# Reworking a minibinder for MxaD, change by change

The target is the MxaD protein from Haloactinopolyspora alba: MPHAEATATIATDADTLWRVAGDFGSVGAWHPWLTSTSTDGAEPGARRTAIAADGSQQIEQLVHIDPANRYYRYTMESTPLPVADYVAEFRIDPIDGSSCVIRWTADFRATSGQEADAVDTVQSFLAAGVEELRQRHA

The starting binder, 80 residues long: MSRAERRARLRRFLERLGREFGAEPVQVSERVWRFDRGDSVIKVYRVNDDTIYVIFYDGDRIILRVFRYRDGELVEIRRR

Computed backbone of the complex, before any changes:
Amino acid sequence: MPHAEATATIATDADTLWRVAGDFGSVGAWHPWLTSTSTDGAEPGARRTAIAADGSQQIEQLVHIDPANRYYRYTMESTPLPVADYVAEFRIDPIDGSSCVIRWTADFRATSGQEADAVDTVQSFLAAGVEELRQRHA
Amino acid sequence: MSRAERRARLRRFLERLGREFGAEPVQVSERVWRFDRGDSVIKVYRVNDDTIYVIFYDGDRIILRVFRYRDGELVEIRRR
């Protein structure tokens, strides 16, 4: 089963980064590929709609959030990407009082013979977001 | 076209963009380049083997351009 992953050490404490990036509905406020995000809630079952700069739309559903341990998990409800059974986790782990590690992962199945392209696109999306957060706190 | 050929063409694309913009690209990660001219910034993203995003930031202006390989060249297919 394909797996995509992006990680970075961020030069701010975990709680500060979580306030910026831990809100399920706010990904469009910081991810450089997104022009907007909307959401119908902040609890499991809530959906977010993300509009990318190329006009594509993805609808994702929050399945778990744990603010005390600074992670959330979500699934893909609707996407133009050739993926299925998509499960992602966004996690921030503390290192010390001035730094933390972000880890953003996705596991999925490709629905076409274009598995390498699907994996590359998902990896690029996760990497772009993680790198943006690293640069903003560098 | 092979991945190596695509990467070589991307390098040439980045060089031309840097000359036009007036700043050298700095590769900040495997898939991300930044061009910094003080008040203006370009960020370039390799989205996948076929697609490149170029985002221009100038004050309140943000312009995204989407490029794809067509006939061996990176061609702009969308701008907003």
């Amino acid at each position: 089963m394909p797996h995509a992953e992006a990680t970075a050490t961020i030069a701010t404490d975990a709680d500060t980064l979580w306030r910026v990036a831990g809100d399920f509905g706010s990904v469009g406020a910081w991810h450089p590929w997104l022009t907007s995000t909307s959401t119908d809630g902040a609890e499991p079952g809530a959906r977010r709609t993300a509009i990318a700069a190329d006009g594509s739309q993805q609808i994702e559903q929050l399945v778990h959030i744990d603010p005390a341990n600074r992670y959330y998990r979500y699934t893909m409800e609707s996407t133009p990407l050739p993926v299925a059974d998509y499960v992602a986790e966004f996690r921030i782990d503390p290192i010390d009082g001035s730094s933390c590690v972000i880890r953003w992962t996705a596991d999925f199945r490709a629905t076409s013979g274009q598995e390498a392209d699907a994996v590359d696109t998902v990896q690029s999306f996760l990497a772009a977001g993680v790198e943006e957060l690293r640069q903003r706190h560098a | 076209m092979s991945r190596a050929e695509r990467r070589a063409r991307l390098r040439r694309f980045l060089e031309r963009l840097g000359r036009e913009f007036g700043a050298e690209p700095v590769q900040v990660s495997e898939r991300v380049w930044r061009f910094d001219r003080g008040d203006s910034v370009i960020k370039v993203y390799r989205v996948n083997d076929d697609t490149i995003y170029v985002i221009f930031y100038d004050g309140d202006r943000i312009i995204l351009r989407v490029f794809r390989y067509r006939d061996g060249e990176l061609v702009e297919i969308r701008r907003r």

The site on the target has a helical part, running from D117 to Q135 and rich in acidic residues, and a loop part that includes P32, W33, A53 and D54. The binder meets it with its strands and connecting loops. Every structure and binding outcome here comes from computer prediction rather than measurement.

## V28R+R78K

Binder V28, in strand 1, rests against target E131. Binder R78, in strand 6, lies against target D54 and hydrogen-bonds to its backbone.

Q: Is V28R+R78K predicted to gain affinity?

A: No, predicted affinity falls. The variant has no reliable placement on the target, so contacts cannot explain the loss.

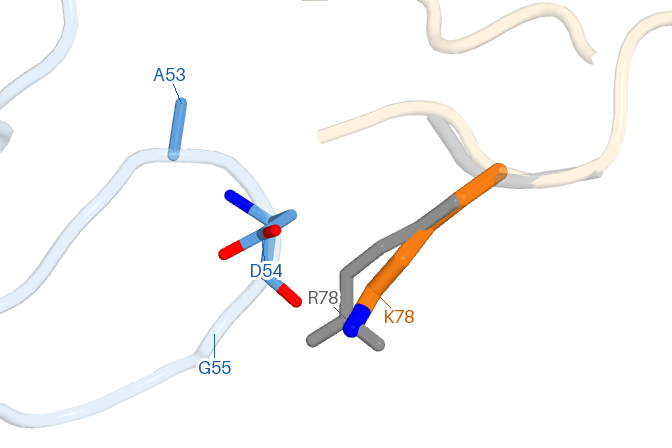
R78K overlaid on the earlier pose near target A53, D54 and G55, with the old side chain gray, the new one orange and the target blue. Throughout, dashed lines are the polar contacts of just the one model drawn; the text counts only contacts that most of the models share.

## V28M+K43Y+Y45M+R80L

In the binder's strand 3, K43 forms a salt bridge with target E132, and Y45 nestles against target P32, W33 and A128. Binder V28 touches target E131, while R80 grazes target T35 and A53.

Q: True or false: these changes barely alter predicted binding.

A: False; it deteriorates, and the pose becomes uncertain. Losing a charge pair and an aromatic ring together may be responsible.

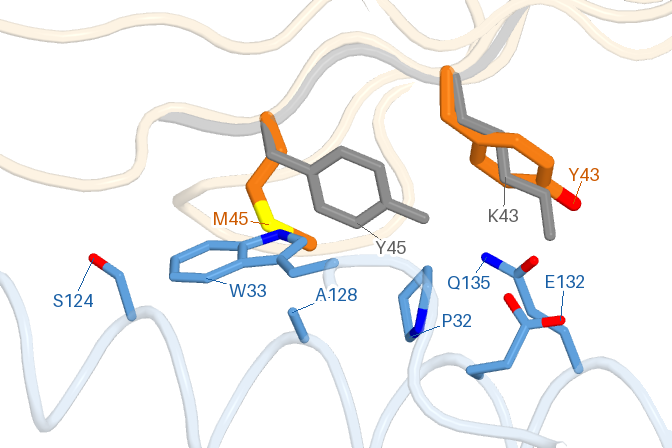
Y45M and K43Y overlaid on the earlier pose, near target P32, W33, A128 and E132.

## R31Y+Y45Q+L64D+R78Q

Binder loop residue R31 pairs with target D120 and contacts Q123 and S124. Binder Y45, L64 and R78 touch target W33, A53 and D54, respectively.

Q: Real talk, is this set bad news for modelled binding?

A: Yes, modelled binding suffers, with no convincing pose. Removing positive charges and adding a negative one plausibly suits this acidic site poorly.

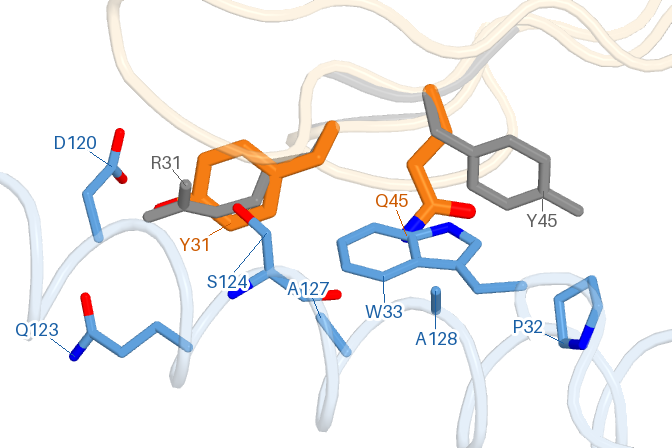
R31Y and Y45Q overlaid on the earlier pose, near target W33, D120 and S124.

## R31H+V47A

Binder R31 has its salt bridge to target D120. Binder V47, in strand 3, touches target W33 and hydrogen-bonds through its backbone to S124.

Q: Is this variant predicted to bind more tightly than the running best?

A: No, predicted binding is essentially unchanged, and the starting design stays. Binder H31 keeps the contacts with target Q123 and S124, and A47 still reaches target W33 but loses the backbone bond. Binder R7 takes over pairing with target D120, which may compensate.

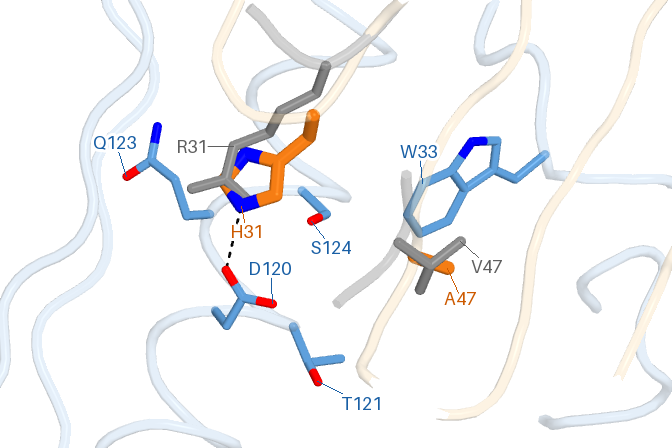
R31H and V47A with target W33, D120, Q123 and S124.

## I55F

Binder I55, in strand 4, sits against target P32.

Q: Is I55F tolerated without loss of predicted affinity?

A: Yes, and predicted affinity even improves. Binder F55 contacts target W33 and A53, while binder L64 and R80 settle against target D54. The larger aromatic ring probably fills the space between the target's loops better. I55F joins the running best.

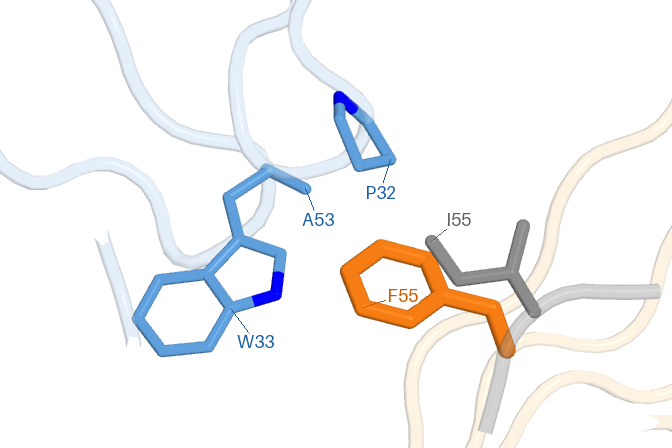
I55F with target P32, W33 and A53.

## V28R

Binder V28 makes a simple packing contact with target E131.

Q: Is V28R alone a gain-of-affinity change in the prediction?

A: No, it reduces predicted affinity. Binder R28 forms a salt bridge with target E131 and touches Q135, but also approaches the positive R134. Repulsion may offset the new pairing in this setting.

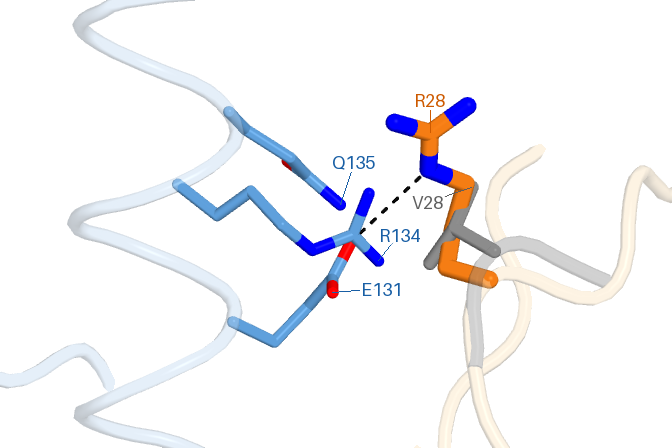
V28R with target E131, R134 and Q135.

## R78H

Binder R78 leans on target D54 and bonds to its backbone.

Q: True or false: R78H changes computed binding very little.

A: False; computed binding worsens. Binder H78 only brushes target D54, probably because histidine is too short to keep the hydrogen bond.

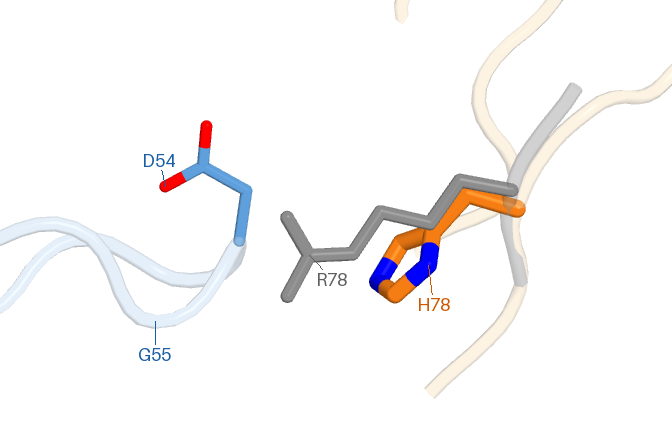
R78H with target D54 and G55.

## V44I+G59N

Neither binder V44, in strand 3, nor G59, in a loop, consistently touches the target.

Q: Is V44I+G59N bad news for predicted binding?

A: Yes, predicted binding suffers. Neither replacement makes lasting contact, and binder N48 gains a contact with target D117. The contacts do not account for the decline.

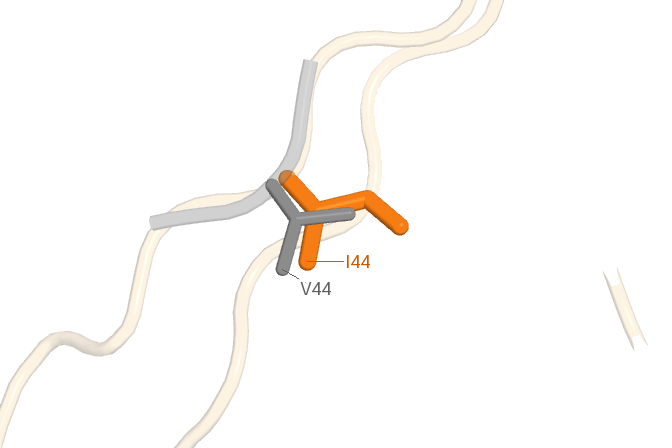
V44I, with no target residue close enough to draw.

## R34A+R80L

Binder R34, in strand 2, grazes target Q135. Binder R80, in strand 6, now lies against target A53 and D54 and bonds to the A53 backbone.

Q: Is this variant expected to bind more tightly than the running best?

A: No; predicted binding is far weaker, and no dependable pose emerges. Leucine's side chain cannot hydrogen-bond, and both changes remove positive charge, so either could contribute.

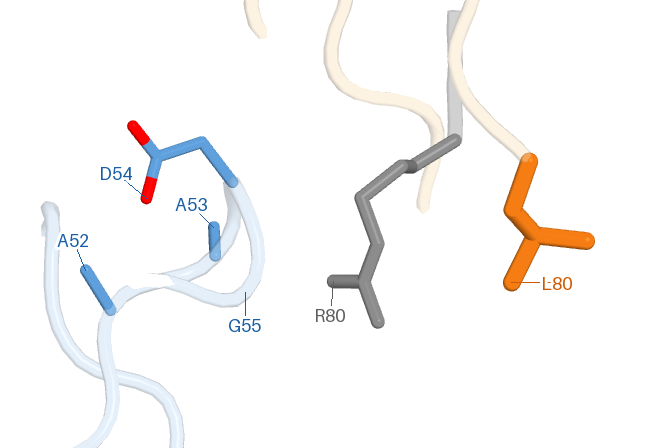
R80L overlaid on the earlier pose, near target A53 and D54.

## D49S+D50K

Binder loop residue D49 bonds through its backbone to target D120, bringing like charges close. Its neighbor D50 has no regular target contact.

Q: Is D49S+D50K tolerated without loss of modelled affinity?

A: Yes, and modelled affinity improves greatly. Binder S49 keeps the backbone bond and adds a hydrogen bond to target D117, while binder K50 forms a salt bridge with that same aspartate. The pair likely turns repulsion into attraction, and both changes carry forward.

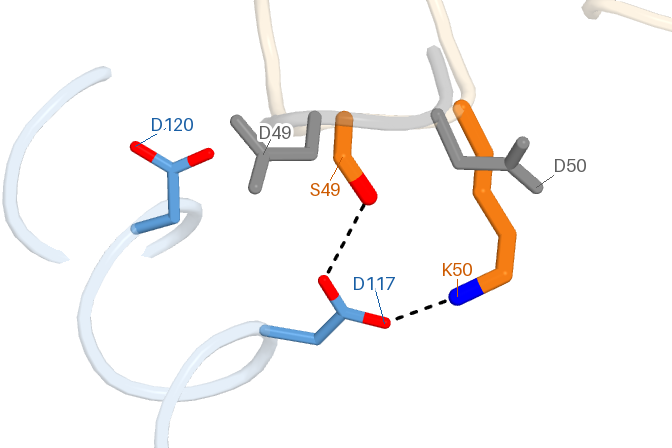
D49S and D50K with target D117 and D120.

## Y53K+I62K

Binder Y53, in strand 4, touches target W33 and hydrogen-bonds to D54. Binder I62, in strand 5, makes no lasting target contact.

Q: Does Y53K+I62K gain predicted affinity?

A: Yes, predicted affinity improves. Binder K53 still lies against target W33, and binder K62 bonds to the backbone of target P32 and L34. Those bonds may outweigh the lost hydrogen bonds from binder positions 53 and 78 to target D54. Both lysines are kept.

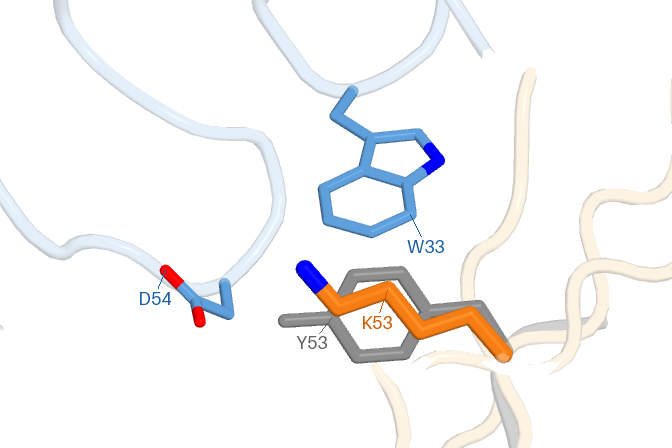
Y53K with target W33 and D54.

## V28R+V32I+T51E+R80N

Binder V28 and V32, in strands 1 and 2, both touch target E131. Binder R80 rests on target D54, and T51 has no steady partner.

Q: True or false: this set leaves predicted binding much as it is.

A: False; predicted binding improves, and the whole set carries forward. Binder I32 reaches target A127 as well as E131, binder N80 bonds to the target's A53 backbone, and binder E51 finds no partner. Binder R28 again pairs with target E131 near R134. Since V28R hurt on its own, the gain may come from its companions or the altered background.

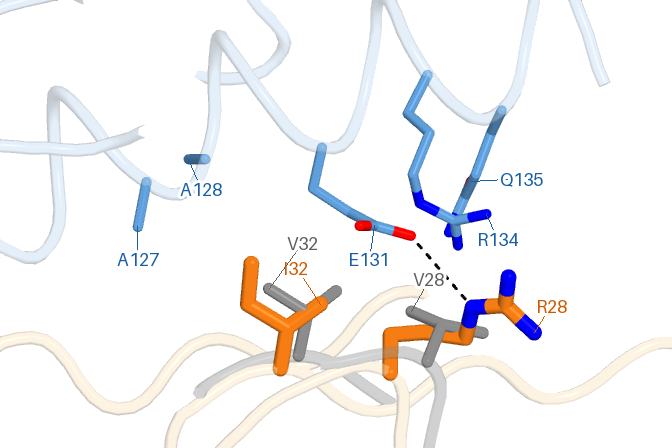
V28R and V32I with target A127, E131 and R134.

## R31K+K50Q+K62R+N80Q

Binder R31 and K50 pair with target D120 and D117, respectively. Binder K62 bonds to the backbone of target P32 and L34, and N80 to that of A53.

Q: Honestly, is this set bad news for computed binding?

A: No, the prediction is neutral, and the running best stands. Binder K31 and R62 preserve the salt bridge and backbone bonds, adding hydrogen bonds to target Q123 and T35, respectively. That may balance binder Q50 losing its salt bridge and Q80 trading its bond for contact with target D54.

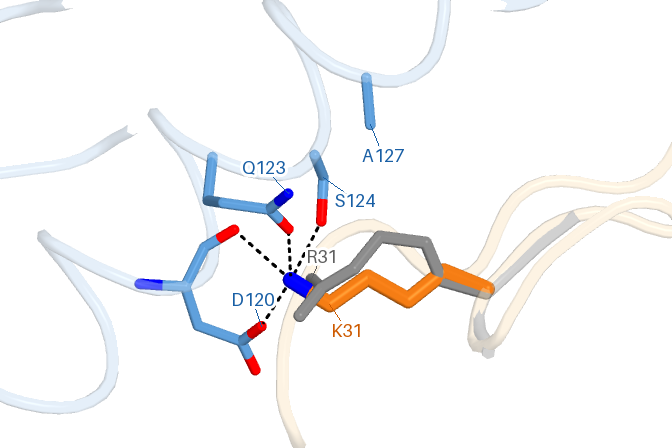
R31K with target D120, Q123 and S124.

## R31K+Y45K+V47F+K53D

Binder Y45, V47 and K53 all touch target W33, and K53 now also pairs with target D54. Binder R31 holds target D120.

Q: Does this variant bind more tightly than the running best in the prediction?

A: No; predicted binding is much weaker, with no trustworthy pose. R31K was part of a neutral set, so suspicion falls on disturbed packing around target W33 and an aspartate placed near target D54.

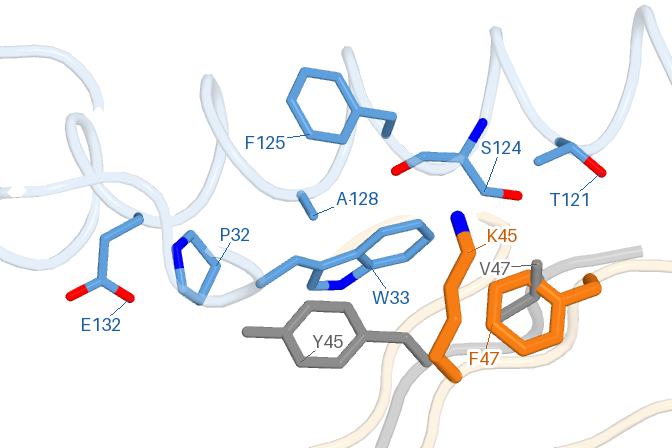
Y45K and V47F overlaid on the earlier pose, near target P32, W33, T121 and A128.

## R28V+I32A+K50L+K53Y

Binder R28, K50 and K53 form salt bridges with target E131, D117 and D54, respectively. Binder I32 covers target A127 and E131.

Q: Is this set tolerated without loss of predicted affinity?

A: No, predicted affinity drops. Binder V28 and Y53 still touch target E131 and W33, but the salt bridges disappear and binder A32 loses steady contact. The losses probably add up.

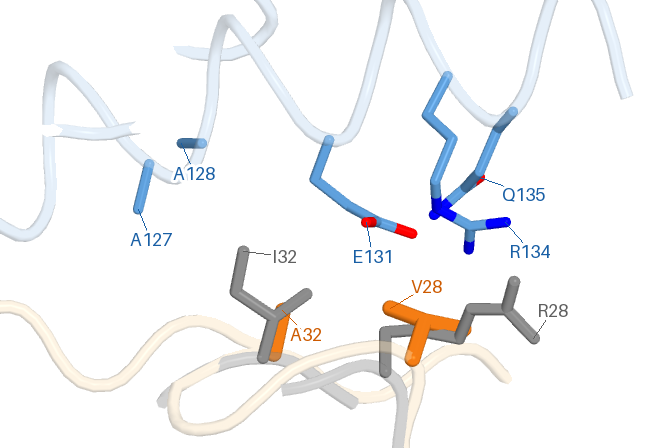
R28V and I32A with target A127, E131 and R134.

## R28H+K43F+R46K+N48Q

Binder R28, K43 and R46 pair with target E131, E132 and D120, respectively. Binder N48 touches target D117 and D120 and hydrogen-bonds to T121.

Q: Is this set predicted to gain affinity?

A: No, predicted affinity falls sharply, and the binder cannot be placed reliably. Disrupting several polar contacts along the helical surface is a plausible cause.

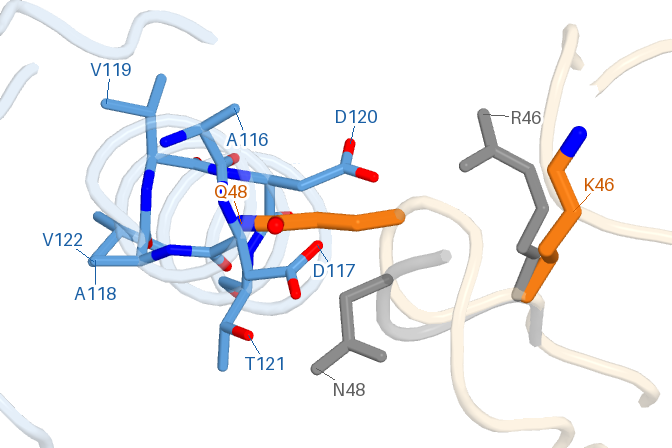
N48Q and R46K overlaid on the earlier pose, near target D117, D120 and T121.

## R46M

Binder R46, in strand 3, pairs with target D120 and bonds through its backbone to S124.

Q: True or false: R46M changes modelled binding very little.

A: True, the prediction is about the same, so the running best stays. Binder M46 loses the salt bridge but keeps the backbone bond. The charge may be dispensable because binder R31 also pairs with target D120.

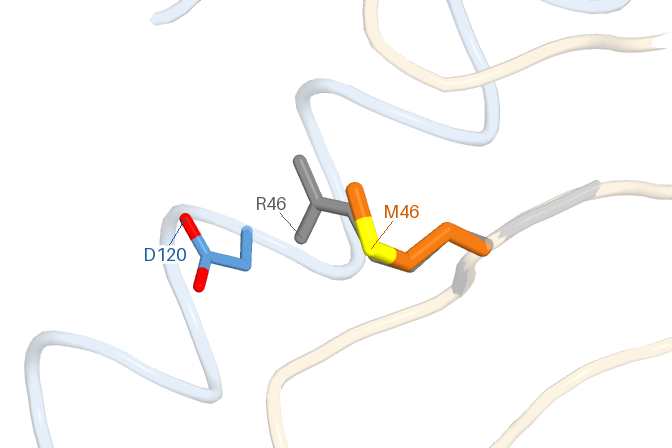
R46M with target D120.

## The final design and what MxaD wants

The best design overall carries V28R+V32I+D49S+D50K+T51E+Y53K+I55F+I62K+R80N. It is predicted to bind far better than the start, with a confidently modelled interface.

Its sequence: MSRAERRARLRRFLERLGREFGAEPVQRSERIWRFDRGDSVIKVYRVNSKEIKVFFYDGDRKILRVFRYRDGELVEIRRN

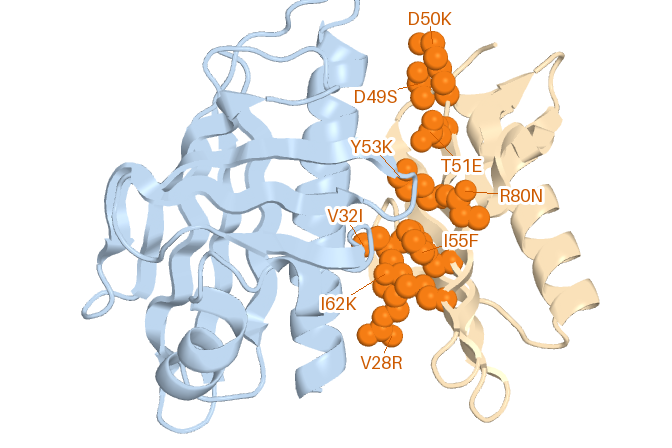
The final complex, with the target pale blue, the binder pale orange and side chains that differ from the start as orange spheres.

Around target P32, W33 and A53, the predictions favor hydrophobic packing from binder Y45, V47 and F55. Phenylalanine at 55 is the only gain traced to a single change. Nearby, they favor hydrogen-bond donors for the target's backbone, such as lysine or arginine at binder 62 and asparagine at 80.

Facing the target's acids, they favor neutral polar or positive side chains: binder S49 and K50 at D117, arginine or lysine at binder 31 for D120, binder K43 at E132 and binder K53 at D54. Binder strand 3 also bonds through its backbone to target S124, and binder I32 covers target A127.

The predictions argue against keeping both aspartates at binder 49 and 50, and against histidine at 78. Every design that replaces binder K43 or Y45 fares worse, though always alongside other changes. Salt bridges need judging in context: the one from binder R46 appears expendable, and adding one through V28R alone, close to target R134, lowers predicted affinity.